The starting design was a nanobody modelled against an Hpt domain-containing protein from Oceanospirillaceae. Everything said here about binding comes from computed structures and outcomes, not from measurement.

Target sequence: MKLQDHFDSESLDILRDVMDDEFDDLITLFVNDSESRLPKMNAAWVQQDVAGLGNLSHSFKGASGNVCAAALSHCNKELEDFLRDKEADDVDWTEARQLLAAINQEFAAVKECIQRHFH

Starting nanobody: QVQLVESGGGLVQAGGSLRLSCAASGAISSILLMTWFRQAPGKEREFVAAVDSSGSFTTYLPSVKGRFTISRDNAKNTVYLQMSSLKPEDTAVYYCGGQDFGSIIPSGLYDYWGQGTQVTVSS

Structure prediction before any mutation:
Amino acid sequence: MKLQDHFDSESLDILRDVMDDEFDDLITLFVNDSESRLPKMNAAWVQQDVAGLGNLSHSFKGASGNVCAAALSHCNKELEDFLRDKEADDVDWTEARQLLAAINQEFAAVKECIQRHFH
Amino acid sequence: QVQLVESGGGLVQAGGSLRLSCAASGAISSILLMTWFRQAPGKEREFVAAVDSSGSFTTYLPSVKGRFTISRDNAKNTVYLQMSSLKPEDTAVYYCGGQDFGSIIPSGLYDYWGQGTQVTVSS
């Protein structure tokens, strides 16, 4: 598991330096918050809740960016953009499912990457 | 492949209770979301309830919230739907489904789903 496949390494180094002693707490908070968010996103897909899924992907994009998880932030941006200005009847829910699966897979990879490379 | 089999349906009077069971042929602990849907004749399938892999997150169709409770027992590979205060409009075939978001290539509308169990609520 390579760090640079999932994180912006330069931004992460800056973040670690700026946050200093608070860095580990920031990462723990991100992981816990993300673990709470993902089931809500999966349920929004099942319910065809376009607004809910869009809002959750938007906030996950931002949270991922704040911890320099660039790949995860990108996956969420793709789902957010795909859903923008659509109604439930206009959405290709098979494609939305693929985008959501990529988010689930990338978050799992991010957690493993944190375990291997973060204290 | 996980196969799902629903049971526990039947005929019940309005105000009554039923407990539906969804038995899985394999482990469900890695299935990120287990769901119940229902479909009345001539209507589209309607989401009823969902529960996450840990059992801690649940969500419900507003019209059943407070009356229905979803749960899962990963050790028994079973999902339950406890229904109380049943109304005639709850009459439908109830289906159990599961979403394995660990795969980008979906195996249909839902990754796994059963054949259904009939619930009929008489007025």

Residues are numbered sequentially along each chain, not by an antibody scheme. The nanobody sat across two helical stretches of the target. On the first, its CDR1 residues L33 and T35 and framework residues F37 and F47 gathered around the target's V46, while D52 and F57 of CDR2 covered the target's P39. CDR3 reached over to the second, with F101 lying between the two and D111 forming a salt bridge to the target's R97.

The first mutant combined L32T in CDR1 with Q99F in CDR3. L32 had rested against the target's N104, and Q99 against its W45. The pair came out ahead in the prediction and became the current lead. T32 only grazed the target's N42 and N104, whereas F99 lay against both W45 and V46. The binder's F101 also reached V46 and let go of N104. An aromatic ring plausibly suited this nonpolar patch better than an amide, though neither swap was tried alone.

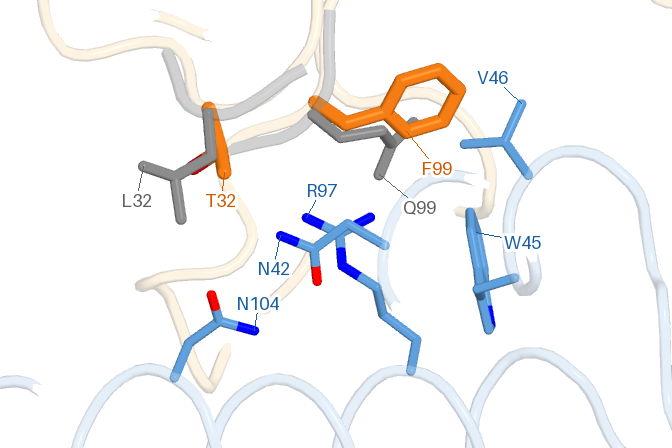
Q99F and L32T near the target's N42, W45, V46 and N104, with old side chains in gray, new ones in orange and target residues in blue. Here and below, any dashes link polar atoms that lie close in one sampled model; the description keeps to bonds found in a majority of the models.

F101Y added a hydroxyl to the ring that touched the target's N42, W45, V46, R97 and L100. This mutant fell far behind in the prediction. Y101 donated a hydrogen bond to the backbone of N42 and touched N104, but lost V46, and the binder's I104 left the target's Q105. The site may have been too snug for the hydroxyl, so a new hydrogen bond was no guarantee of a gain.

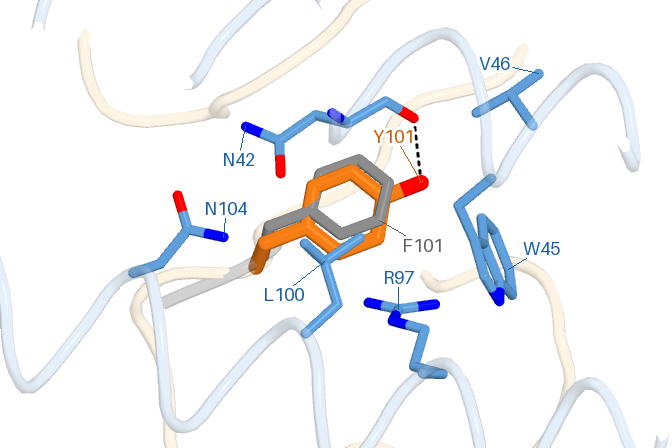
F101Y among the target's N42, W45, V46, R97 and L100.

I104S shortened a CDR3 side chain that leaned on the target's Q105. The swap was predicted to be harmless but no improvement, and the current lead stayed. S104 made no steady contact, which suggested that the isoleucine had contributed little.

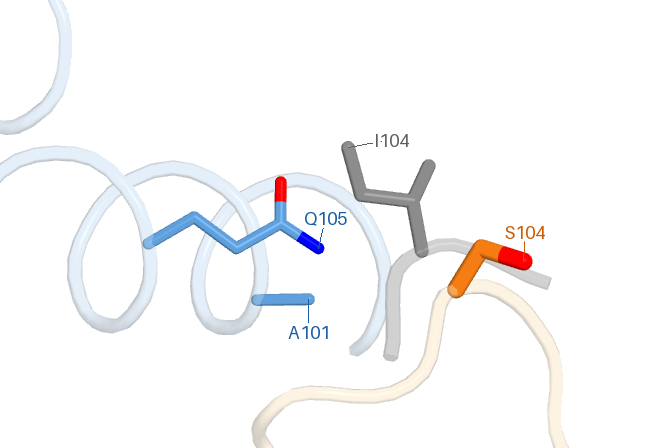
I104S beside the target's A101 and Q105.

F99D put an acid in place of the ring lying on the target's W45 and V46. It was predicted to be very harmful. No reliable binding pose emerged, probably because a short, charged side chain gave up the nonpolar packing and was costly to strip of water.

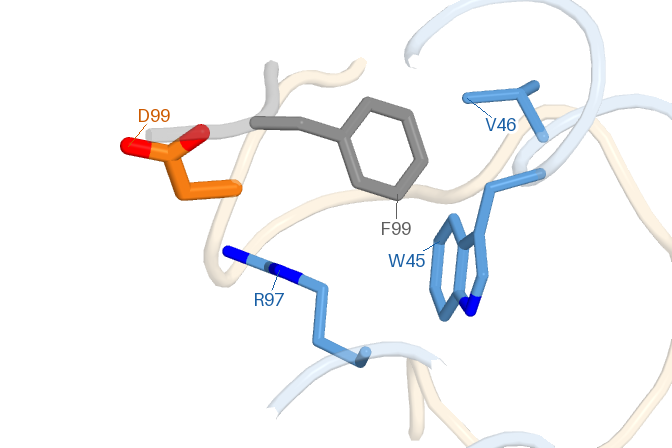
F99D laid onto the earlier design's pose, with the target's W45, V46 and R97.

The next mutant paired D52Y, at a CDR2 contact with the target's P39, with F101I, at the ring between the target's N42 and L100. It came out far behind, with no dependable pose in the prediction. A branched isoleucine may have fitted the ring's space poorly, or the tyrosine may have crowded P39.

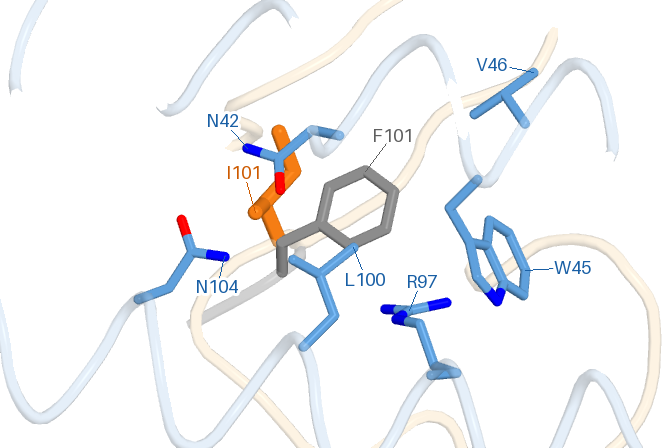
F101I laid onto the earlier design's pose, with the target's N42, W45, R97 and L100.

G102N and I104T changed two CDR3 neighbours of the target's Q105, which G102 held by a backbone hydrogen bond and I104 by packing. The prediction was about level with the current lead, and neither swap was kept. N102 preserved the bond, as might be expected of a main-chain contact, and T104 just brushed the target's A101 and Q105.

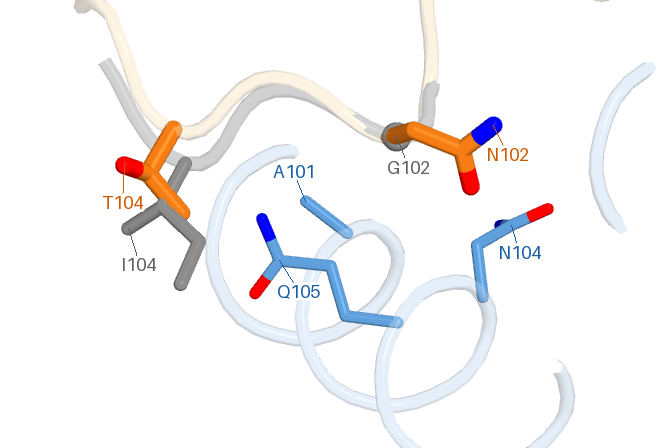
G102N and I104T near the target's A101, N104 and Q105.

F57L came together with L109Y. The binder's F57 had covered the target's P39, K40 and A43, and its L109 had touched W45 and W93. The combination was predicted to be harmful. L57 no longer reached A43, while Y109 lay against the target's R97, Q98 and A101 instead of the tryptophans. Either loss of nonpolar contact could have been responsible.

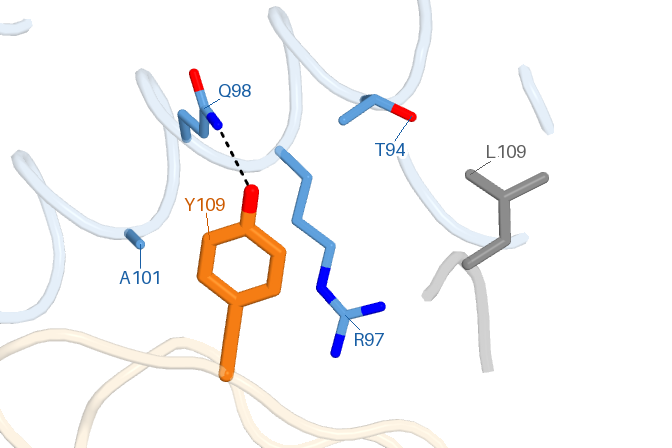
L109Y near the target's R97, Q98 and A101, with the old binder laid onto the new pose.

F99W enlarged the ring on the target's W45 and V46. Here the prediction showed no real change, so phenylalanine stayed. W99 touched the same two residues, suggesting that the site had room for a bigger aromatic but offered nothing extra for it.

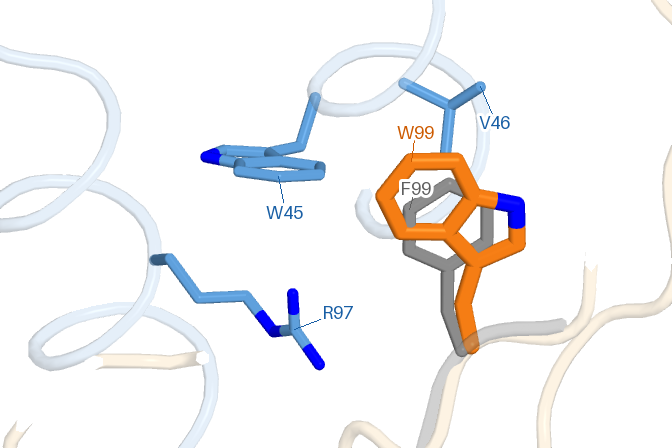
F99W with the target's W45, V46 and R97.

F99L placed an aliphatic side chain at that same contact with W45 and V46. It came out behind in the prediction. L99 held only W45, and the surrounding contacts shifted: the binder's F101 traded the target's V46 for N104, T35 picked up V46, and S103 took over the backbone bond to Q105 from G102. Hydrophobicity alone was apparently not enough, and a broad ring seemed necessary to span both residues.

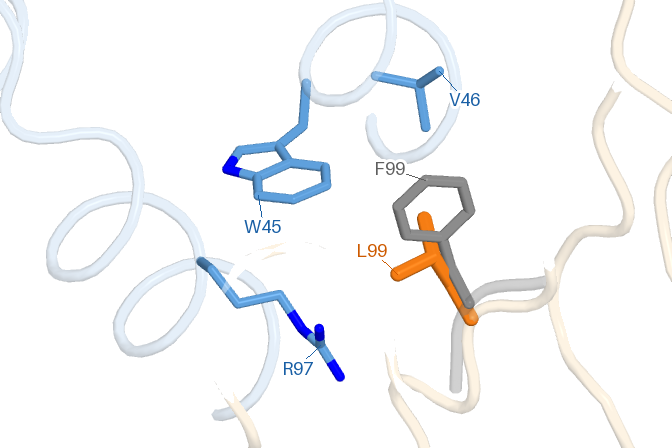
F99L with the target's W45, V46 and R97.

Another mutant joined F101H to L109Y, changing both the ring between the target's helices and the leucine on its W45 and W93. The prediction put it far behind and gave no trustworthy pose. A smaller, more polar histidine may have been a poor partner for the target's W45 and L100, although the tyrosine could have shared the blame.

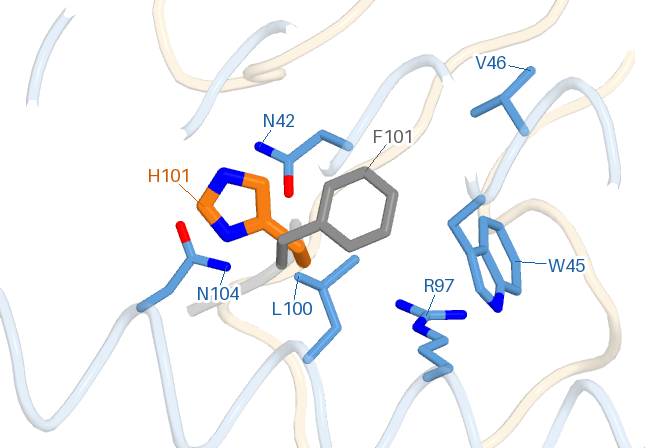
F101H amid the target's N42, W45, R97 and L100.

F99S and L109A shrank two side chains that touched the target's W45, the first also reaching V46 and the second W93. Together they were predicted to be severely harmful. The model found no convincing placement for the nanobody, probably because so much of the packing around W45 had gone at once.

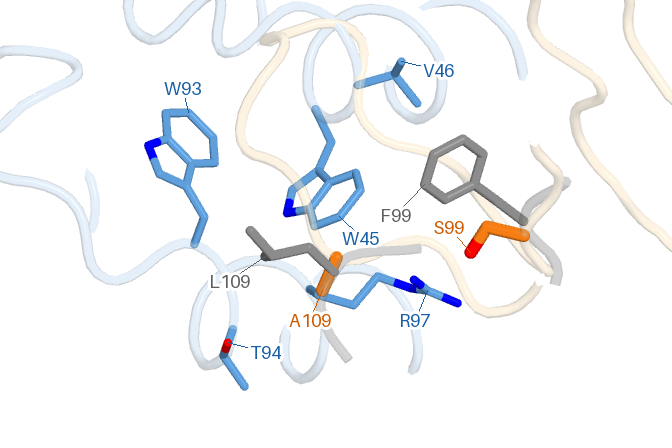
F99S and L109A laid onto the earlier design's pose, with the target's W45, V46 and W93.

D52P was combined with D100Q. The binder's D52 had touched the target's P39, and its D100 had made a backbone hydrogen bond to R97. This mutant finished behind the current lead in the prediction. Both contacts survived, the binder's Y110 gained a backbone bond to R97, and its I104 lost the target's Q105. These small shifts did not explain the result, though proline may have strained CDR2, or the lost negative charge may have mattered near the arginine.

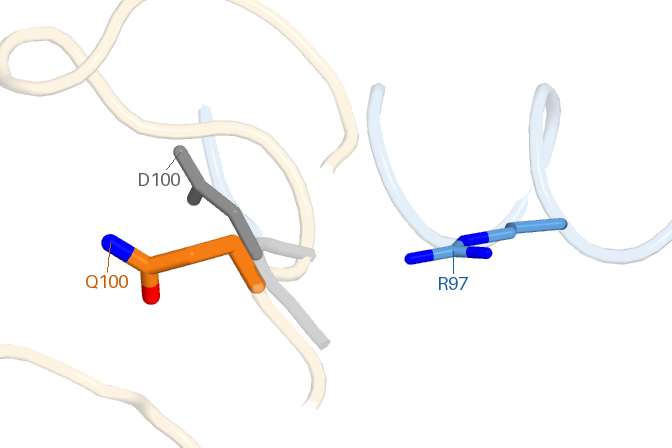
D100Q beside the target's R97.

F101M and G102S altered adjacent CDR3 residues, the ring between the helices and the glycine bonded to the target's Q105. They were predicted to be harmful. S102 kept the backbone bond, and M101 retained the target's N42, W45, R97 and L100 but not V46. The binder's L33 also slipped off A43. Flexible methionine perhaps filled the site less firmly than a ring, but its effect could not be separated from the serine's.

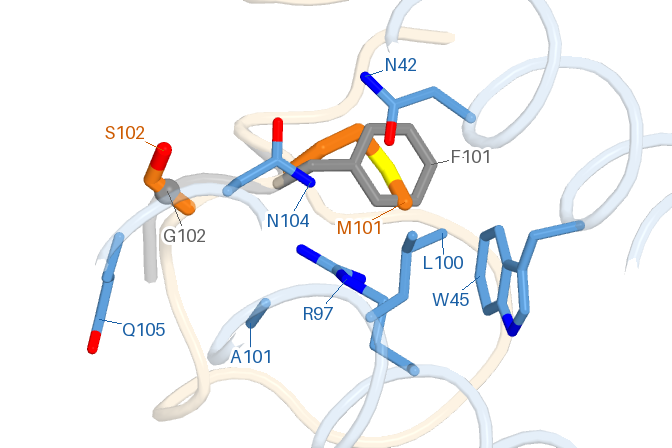
F101M and G102S with the target's N42, W45, R97, L100 and Q105.

G102L gave a sizeable side chain to the glycine whose only contact was that backbone bond to Q105. The swap was predicted to be helpful, and this mutant became the current lead. In place of the bond, L102 packed against the target's N104 and Q105. The binder's L109 also gained the target's A101, and Y110 formed a backbone bond to R97. Even polar residues offer carbon surfaces to pack on, and leucine probably covered these in a way that glycine, asparagine and serine could not.

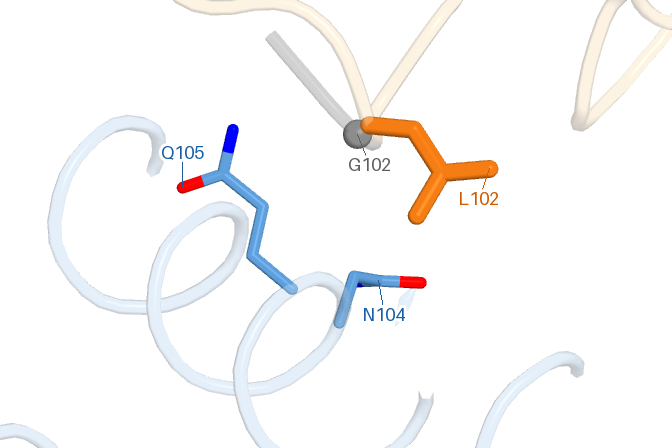
G102L next to the target's N104 and Q105.

I105T and Y110K were then made in CDR3, where I105 had no steady contact and Y110 had its backbone bond to the target's R97. The predicted effect was neutral, and both were left out. T105 stayed clear of the target and K110 kept the bond, so neither side chain appeared to matter much.

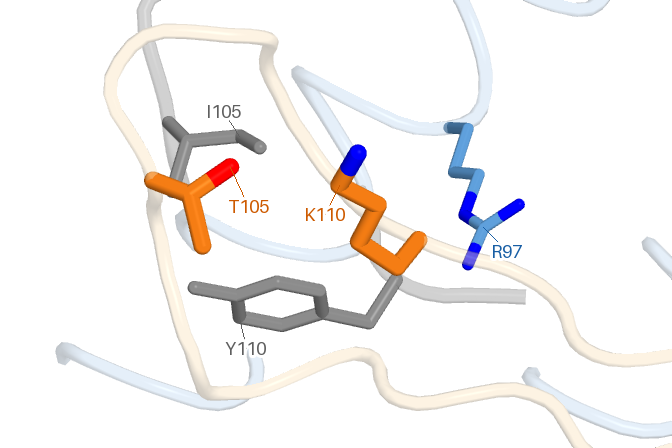
I105T and Y110K with the target's R97.

F101S was paired with I104F. In the current lead, F101 touched the target's N42, W45, R97 and L100, while I104 only skimmed Q105. The mutant came out far behind in the prediction. S101 hydrogen-bonded to the target's N104 but lost all the ring's contacts, and F104 settled on the target's Q98 and A101. Nearby contacts rearranged too, with the binder's L33 leaving V46. New packing at the edge seemingly could not make up for an emptied centre.

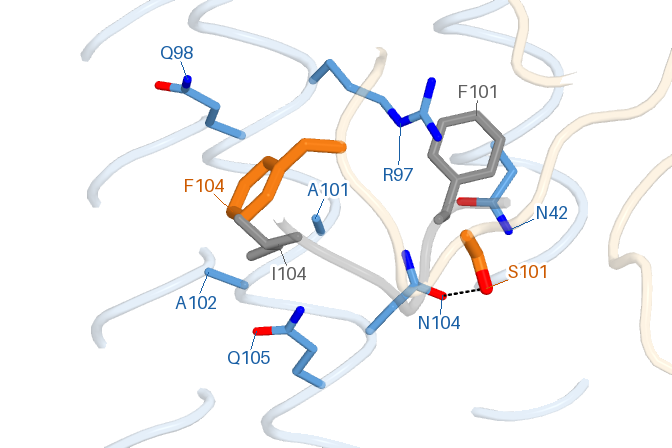
F101S and I104F near the target's N42, R97, Q98, A101 and N104.

Y110K was also tried alone, at the residue whose main chain bonded to the target's R97. It proved harmless in the prediction, without any gain, and was not adopted. K110 kept the bond, again suggesting that the backbone did the work here.

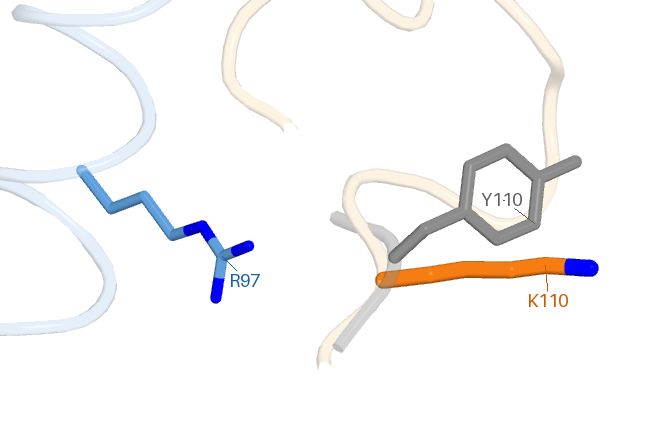
Y110K beside the target's R97.

The best design overall carried L32T, Q99F and G102L. It came out far ahead of the starting nanobody in the prediction, with a confidently modelled interface.

Final nanobody: QVQLVESGGGLVQAGGSLRLSCAASGAISSITLMTWFRQAPGKEREFVAAVDSSGSFTTYLPSVKGRFTISRDNAKNTVYLQMSSLKPEDTAVYYCGGFDFLSIIPSGLYDYWGQGTQVTVSS

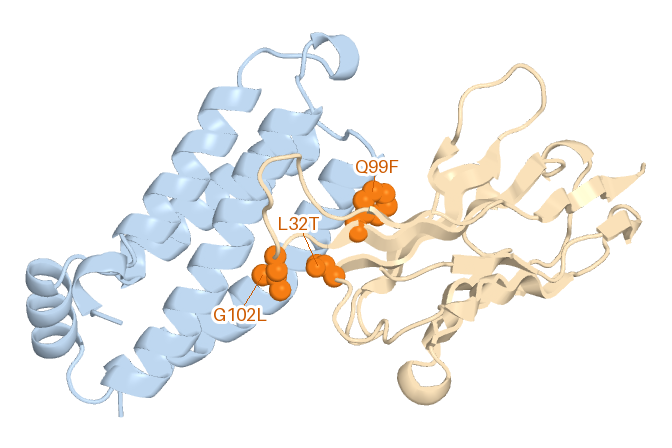
The whole final complex, with the target in pale blue, the binder in pale orange and side chains that differ from the start as orange spheres.

Against this target, the predictions favored a well-filled nonpolar centre in CDR3: phenylalanine or tryptophan at binder position 99 over the target's W45 and V46, phenylalanine at 101 among its N42, W45, R97 and L100, and leucine at 102 on its N104 and Q105. Around this centre, the best model kept the binder's L33, F37 and F47 on V46, D52 and F57 on P39, and L109 on the target's R97 and A101. R97 was also held by the D111 salt bridge and the backbones of D100 and Y110. Binder positions 104, 105 and 110 tolerated the polar swaps tried, without benefit. The predictions argued against small, charged or aliphatic residues at 99, and against trading packing for a hydrogen bond at 101, where every mutant that replaced the phenylalanine fell behind.